Designing an antibody Fv against a SAF domain-containing protein

The target, a SAF domain-containing protein from Micrococcales: MHVGPTTSEAESQRLRRSLFVVKDVRAGEEITAENVRSIRPAGGLEPRYLDVVLGRTFAKDVERGTPLSWDLV

The starting Fv: VH: QVQLVESGGNVVQPGRSLRLSCTASGFTFSETNMHWVRQAPDKGLEWVAIILFDEEVKFYADSVKGRFTISRDNSKDTLYLQMNSLRAEDTAVYYCAKNPTKKYQPWIIGVWGQGTTVTVSS VL: DIQMTQSPSTLSASVGDRVTITCRASQSVYSHLAWYQQKPGKAPKLLIYKASTLQSGVPSRFSGSGSGTEFTLTISGLQPDDFATYYCQQEQRLFTFGQGTKVEIK

Folding the sequences together gives this model.
Amino acid sequence: MHVGPTTSEAESQRLRRSLFVVKDVRAGEEITAENVRSIRPAGGLEPRYLDVVLGRTFAKDVERGTPLSWDLV
Amino acid sequence: QVQLVESGGNVVQPGRSLRLSCTASGFTFSETNMHWVRQAPDKGLEWVAIILFDEEVKFYADSVKGRFTISRDNSKDTLYLQMNSLRAEDTAVYYCAKNPTKKYQPWIIGVWGQGTTVTVSS
Amino acid sequence: DIQMTQSPSTLSASVGDRVTITCRASQSVYSHLAWYQQKPGKAPKLLIYKASTLQSGVPSRFSGSGSGTEFTLTISGLQPDDFATYYCQQEQRLFTFGQGTKVEIK
Repeated sequence: MHVGPTTSEAESQRLRRSLFVVKDVRAGEEITAENVRSIRPAGGLEPRYLDVVLGRTFAKDVERGTPLSWDLV
Repeated sequence: QVQLVESGGNVVQPGRSLRLSCTASGFTFSETNMHWVRQAPDKGLEWVAIILFDEEVKFYADSVKGRFTISRDNSKDTLYLQMNSLRAEDTAVYYCAKNPTKKYQPWIIGVWGQGTTVTVSS
Repeated sequence: DIQMTQSPSTLSASVGDRVTITCRASQSVYSHLAWYQQKPGKAPKLLIYKASTLQSGVPSRFSGSGSGTEFTLTISGLQPDDFATYYCQQEQRLFTFGQGTKVEIK
């Protein structure tokens, strides 16, 4: 039984960009273009939300490589 | 000149529904985040909901979750609040508001309309 | 949910006074704090955002300070136009207003 995306959808998701935390950050650090970037794959917030999240403050400590989500912003 | 004009406030009985509108002009509506904020008579301000620029991302205060729906129509430069299952404690002046500029905290409640009054009473 | 508590609830002052309003958050909001002025029958007006940044068009006698959990709005040289109710508001986790501080003429 396949409960995730199909094989073609899985390949497309690996190619799509989304927002990721690209440096280790602490709660209280400002979200900047240096610590959040639009990269492959999908799984983070869609790139169109970058301008909304820039300038906010991380709600918790986040490790490098974590997909960005609304609970972290 | 930025303008936000609320309408649709009325006197209704508990349990009924009401839809508020906020028409916008003087700025690019589809690039702004929009809020509803209310103020009960002789009381302080209470944030109600936000909807982001693209009509998709929405957040609500716990006091209204499941009863109120924020929405917008970017083709009409209009913000909406659908209020279902109204209660006496929803009696308030309802303001729509926008962020002041994209550059300075796009979530800030910056520019406010004049408000529209909702009264929920038996 | 982050609760905001203002003090005092009501303050009596004279034209020319320096007045100070305090706002406390139940947990850190870092610098994500705004101040609003509201006169009876009117919509609130943004005075200060990001704790200390003065909104365009707001007189320089208004200033804000603080970070974390404790914040202050100061009015230096109170003017007749400043008799109003003042609210703090956090935007670190959604949005919460303080209960308000009414500044009245003595």

HC and LC mark the binder's heavy and light chains, each numbered sequentially. All structures and binding outcomes here are computed, and none is measured.

The site has two parts. Target Arg48, Tyr49, Val52 and Trp70 lie in helices and meet CDR-H2, while target Gly28, Arg56 and Thr57 lie in strands and meet the light chain. HC Trp107, in CDR-H3, spans both parts. Each variant is built on and compared with the incumbent, the best design so far.

1. Where HC Glu56→Pro is made in CDR-H2, predicted affinity slips. The glutamate forms a salt bridge with target Arg48, which proline only grazes. The lost bridge need not be the cause, since proline also restricts the backbone and may suit this loop poorly. The starting design remains the incumbent.

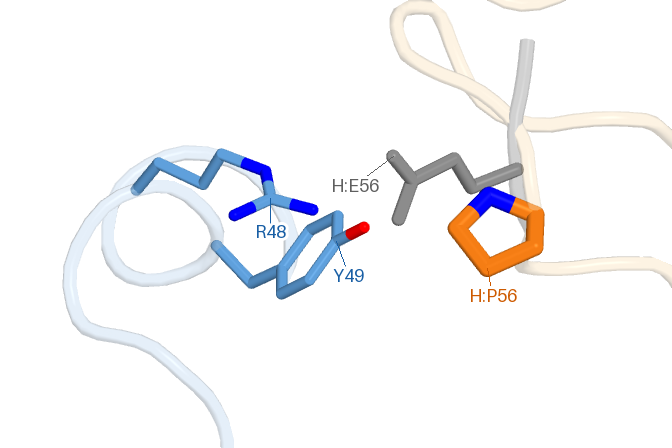
HC Glu56→Pro beside target Arg48 and Tyr49, with the old side chain gray, the new one orange and target residues blue. Throughout, dashed lines are the polar contacts of just the one model drawn; the text counts only contacts that most of the models share.

2. The variant with HC Val57→Ile in CDR-H2 and HC Trp107→Phe, modelled with the target, is seemingly a weaker binder. Isoleucine keeps valine's contacts with target Tyr49 and Trp70. Phenylalanine still lies against target Val52 and Arg56, but misses Trp70 and lacks the ring NH for tryptophan's hydrogen bond to the Val52 backbone. These losses are a plausible cause, though neither change is tested alone.

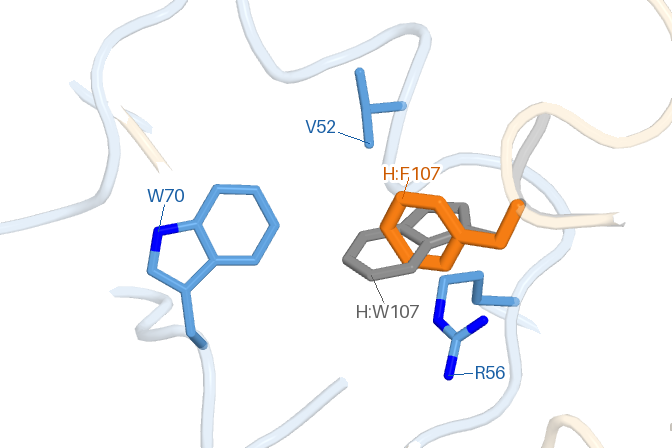
HC Trp107→Phe with target Val52, Arg56 and Trp70.

3. In the variant with HC Asp54→Leu in CDR-H2 and LC His32→Lys in CDR-L1, the predicted hold on the target is much weaker. Leucine touches target Arg48 and Tyr49 but cannot replace aspartate's salt bridge to the first or hydrogen bond to the second. Lysine keeps histidine's hydrogen bond to target Thr57 while bringing positive charge near target Arg56. HC Leu52 and Phe53 also lose some packing, and a new hydrogen bond from HC Glu56 to target Tyr49 apparently cannot compensate.

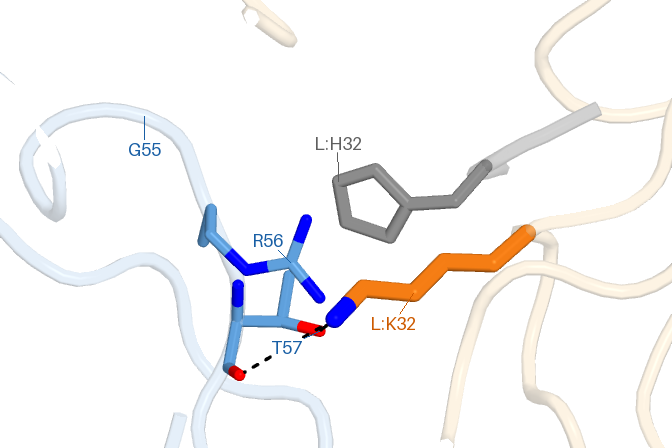
LC His32→Lys with target Gly55, Arg56 and Thr57.

4. With HC Phe53→Trp and HC Phe59→Leu, both in CDR-H2, the modelled interaction loses a great deal of strength against the incumbent. Tryptophan covers target Arg48, Tyr49 and Val52 as phenylalanine does, but the smaller leucine loses contact with target Trp70. The HC Glu56 salt bridge also goes, and target Thr57 trades packing with LC Tyr30 for a hydrogen bond with LC Gln92. Extra bulk at one position and reduced reach at the other may both contribute.

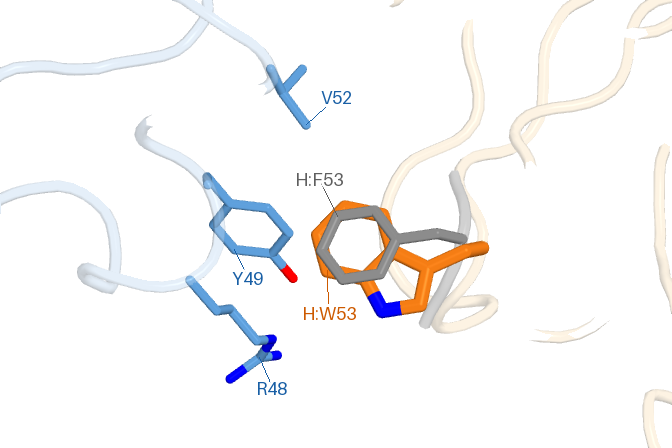
HC Phe53→Trp with target Arg48, Tyr49 and Val52.

5. When HC Leu52→Tyr and HC Phe59→Leu are introduced into the incumbent's CDR-H2, predicted binding declines sharply. The original leucine sits among target Tyr49, Val52 and Trp70, and the phenylalanine also meets Trp70. The variant cannot be placed reliably on the target, so its contacts are unknown. Tyrosine may crowd the patch, but the accompanying change also appears in the previous setback.

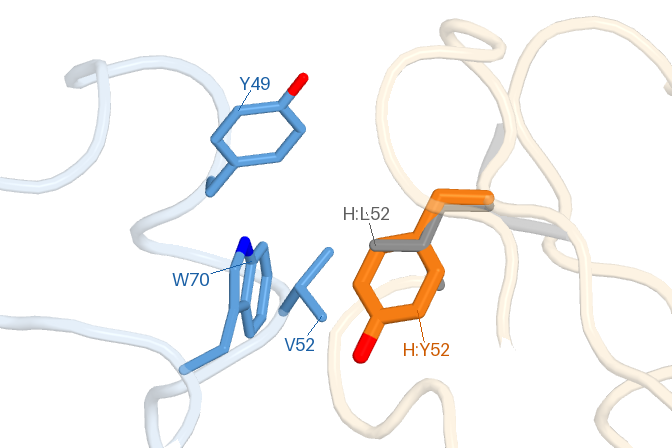
HC Leu52→Tyr, overlaid on the incumbent's pose, with target Tyr49, Val52 and Trp70.

6. The prediction for HC Asp54→Val with HC Glu56→Phe is a large setback. Both acidic side chains form salt bridges with target Arg48, and the aspartate also hydrogen-bonds to target Tyr49. Hydrophobic replacements can do neither, which may explain the result, although the modelled complex is too uncertain to show their contacts.

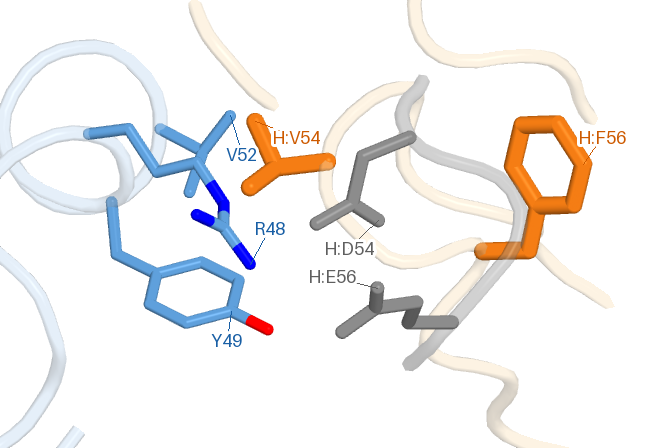
HC Asp54→Val and HC Glu56→Phe with target Arg48, Tyr49 and Val52.

7. Where LC Tyr30→Glu is made in CDR-L1, computed affinity drops. Tyrosine rests against target Gly28 and Thr57, whereas glutamate touches only Gly28. A broad ring probably covers this strand surface better than a flexible, charged side chain. LC Gln92 gains a hydrogen bond to target Thr57, but the starting design still stands.

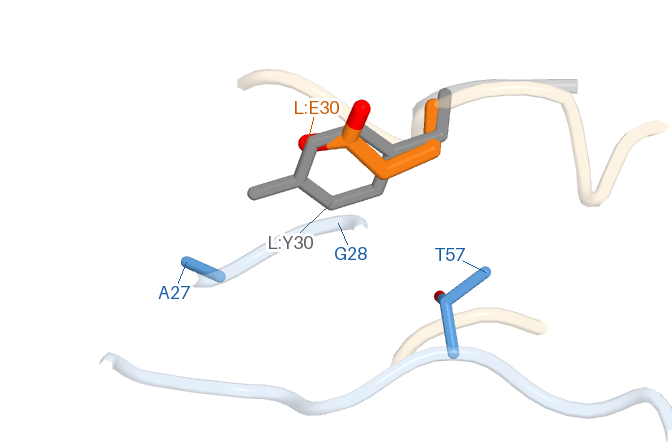
LC Tyr30→Glu with target Ala27, Gly28 and Thr57.

8. Modelled in complex with the target, the HC Phe59→Tyr and HC Trp107→Thr variant appears to be a far weaker binder. No dependable binding arrangement emerges. Threonine is probably too small to span target Val52, Arg56 and Trp70 as tryptophan does, though adding a hydroxyl to the phenylalanine beside target Trp70 could also carry a cost.

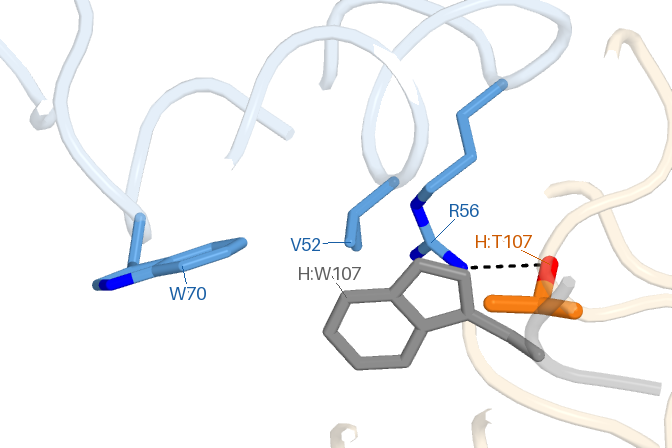
HC Trp107→Thr with target Val52, Arg56 and Trp70.

9. In the HC Glu56→Lys variant, the binder's predicted hold on the target is stronger. A salt bridge with target Arg48 gives way to a positive charge near that same arginine, so the contacts do not explain the gain. The bridge appears dispensable, which suggests that the trouble in variant 1 lies with proline itself. This variant becomes the incumbent, and HC Lys56 is carried forward.

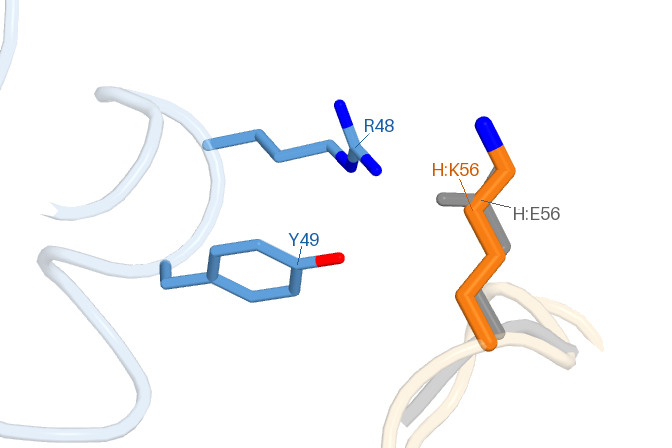
HC Glu56→Lys with target Arg48 and Tyr49.

10. With HC Asn99→Glu and HC Ile109→Met in CDR-H3, the computed interaction loses strength against the new incumbent. Neither position makes lasting contact with the target, before or after. However, HC Pro106 loses its contact with target Val52, so the pair may act indirectly by reshaping the loop. Neither change is kept.

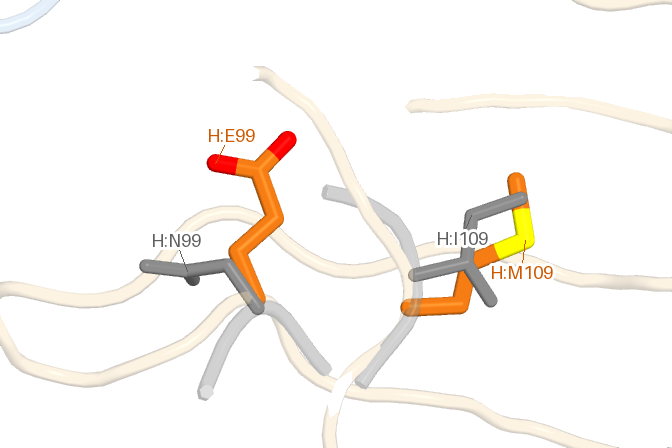
HC Asn99→Glu and HC Ile109→Met, with no target residue near enough to draw.

11. When HC Lys103→Pro in CDR-H3 and LC Gln92→Arg in CDR-L3 enter the incumbent, predicted binding improves. Arginine keeps the hydrogen bond from its own backbone to target Arg56. Despite lying near that like charge, it adds hydrogen bonds to the backbones of target Thr57 and Val73 and rests against target Ala59. Proline, like the lysine it replaces, makes no stable target contact, but neighbouring HC Tyr104 now meets target Asp51. Arginine's reach and a stiffer loop could each help, and both changes pass into the new incumbent.

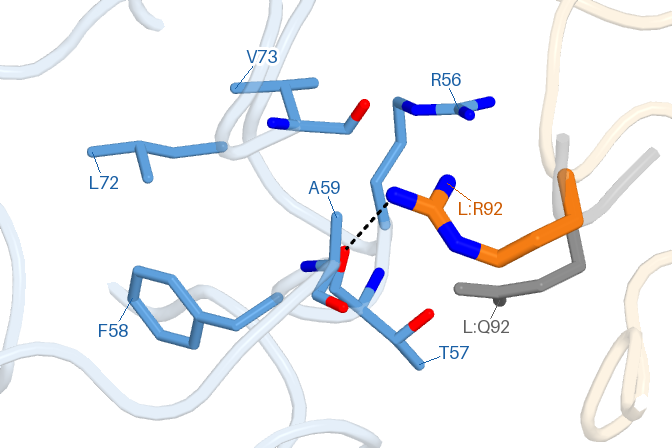
LC Gln92→Arg with target Arg56, Thr57, Phe58, Ala59, Leu72 and Val73.

12. For HC Phe53→Val with HC Phe59→Ile, the computed result is a major setback. In the incumbent, the first ring covers target Arg48, Tyr49 and Val52, and the second meets target Trp70. Smaller, branched side chains probably cannot cover the same surface, but the variant's placement is too doubtful to confirm this.

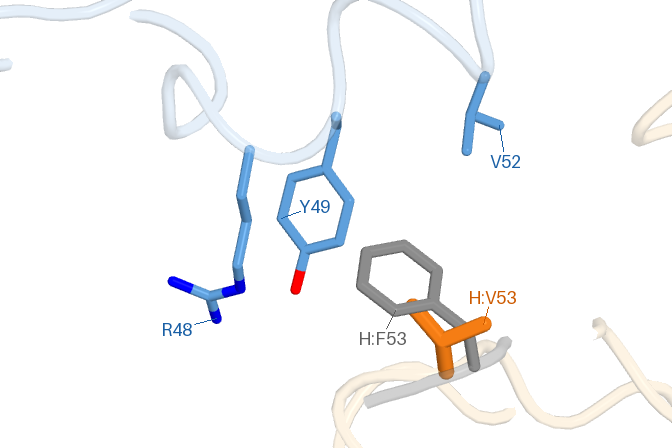
HC Phe53→Val, overlaid on the incumbent's pose, with target Arg48, Tyr49 and Val52.

13. Where HC Pro106→Lys in CDR-H3 and LC Glu91→Tyr in CDR-L3 are made, expected affinity falls. Lysine retains proline's contact with target Val52. Tyrosine's backbone still hydrogen-bonds to target Arg56, but glutamate's salt bridge to it is gone. Meanwhile, HC Tyr104 shifts from target Asp51 to target Leu54, and LC His32 gains a hydrogen bond to the target Thr57 backbone. The lost charge pair or a looser loop could account for the decline.

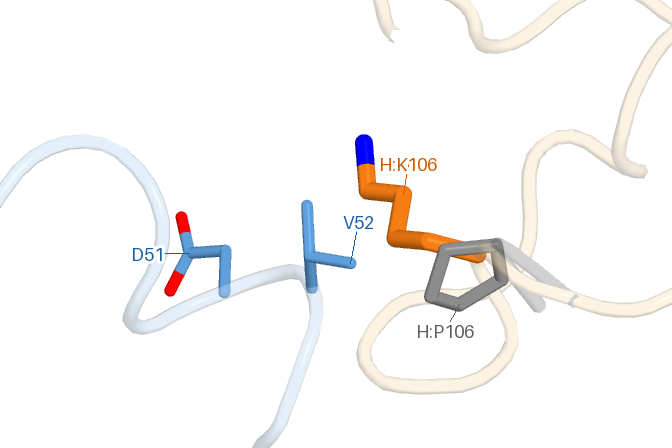
HC Pro106→Lys with target Asp51 and Val52.

14. The HC Phe53→Leu and HC Pro106→Asp variant, as modelled, seems a much weaker binder. Leucine gives up the ring's contacts with target Arg48 and Tyr49 and only brushes Val52. Aspartate loses proline's contact with that same valine, and HC Tyr104 leaves target Asp51. Both changes remove nonpolar cover from the helical patch, a likely reason for so large a loss.

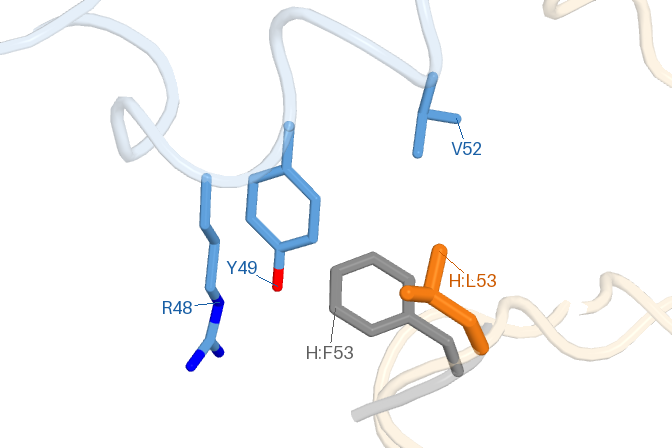
HC Phe53→Leu with target Arg48, Tyr49 and Val52.

15. In the HC Asn99→Ser variant, the predicted hold on the target is essentially unchanged. Neither side chain touches the target consistently, and one small polar residue seems to serve here as well as the other. The incumbent keeps its asparagine.

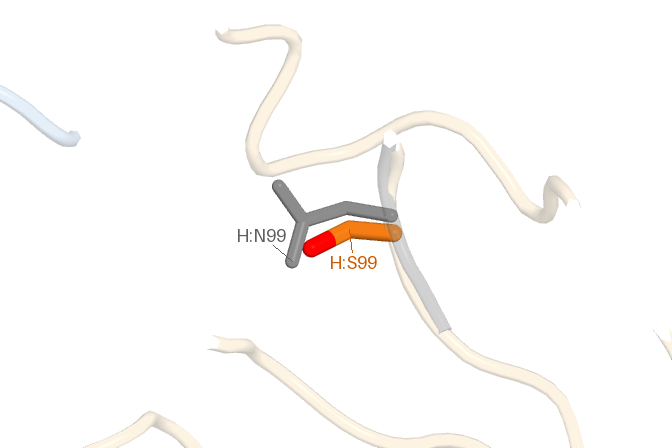
HC Asn99→Ser, with no target residue near enough to draw.

The best design overall is variant 11, which carries HC Glu56→Lys, HC Lys103→Pro and LC Gln92→Arg. It is predicted to bind far better than the start, and its interface is modelled with confidence.

Its sequence: VH: QVQLVESGGNVVQPGRSLRLSCTASGFTFSETNMHWVRQAPDKGLEWVAIILFDEKVKFYADSVKGRFTISRDNSKDTLYLQMNSLRAEDTAVYYCAKNPTKPYQPWIIGVWGQGTTVTVSS VL: DIQMTQSPSTLSASVGDRVTITCRASQSVYSHLAWYQQKPGKAPKLLIYKASTLQSGVPSRFSGSGSGTEFTLTISGLQPDDFATYYCQQERRLFTFGQGTKVEIK

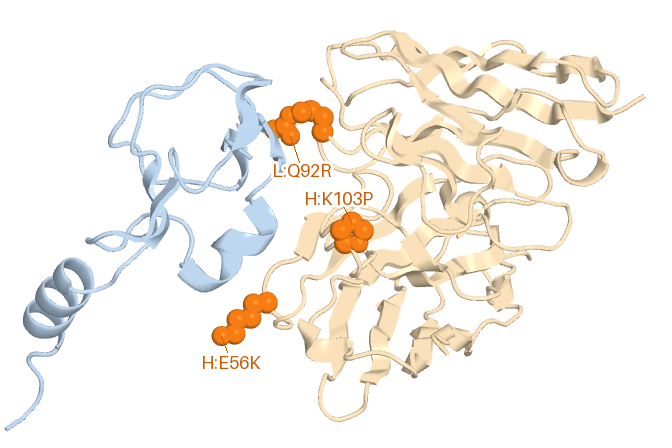
The whole final complex, with the target pale blue, the binder pale orange and side chains that differ from the start as orange spheres.

On the helical part of this target, the predictions favor broad nonpolar cover of Tyr49, Val52 and Trp70. This comes from aromatic HC Phe53, Phe59 and Trp107, supported by aliphatic HC Leu52, Val57 and Pro106. They also favor keeping acidic HC Asp54 against target Arg48 and Tyr49. At HC position 56, lysine fares better than glutamate and proline worse, so charge pairing alone is an unreliable guide.

Along the strands, the predictions favor an aromatic LC Tyr30, a hydrogen-bonding LC His32 and an acidic LC Glu91 facing target Arg56. They also favor LC Arg92, a long donor that reaches the target backbone, together with HC Pro103.

The changes to avoid are those that shrink the interface rings, make HC Asp54 hydrophobic or remove the charge of LC Glu91. Most of this evidence comes from paired changes, so it supports the overall pattern more firmly than any single position.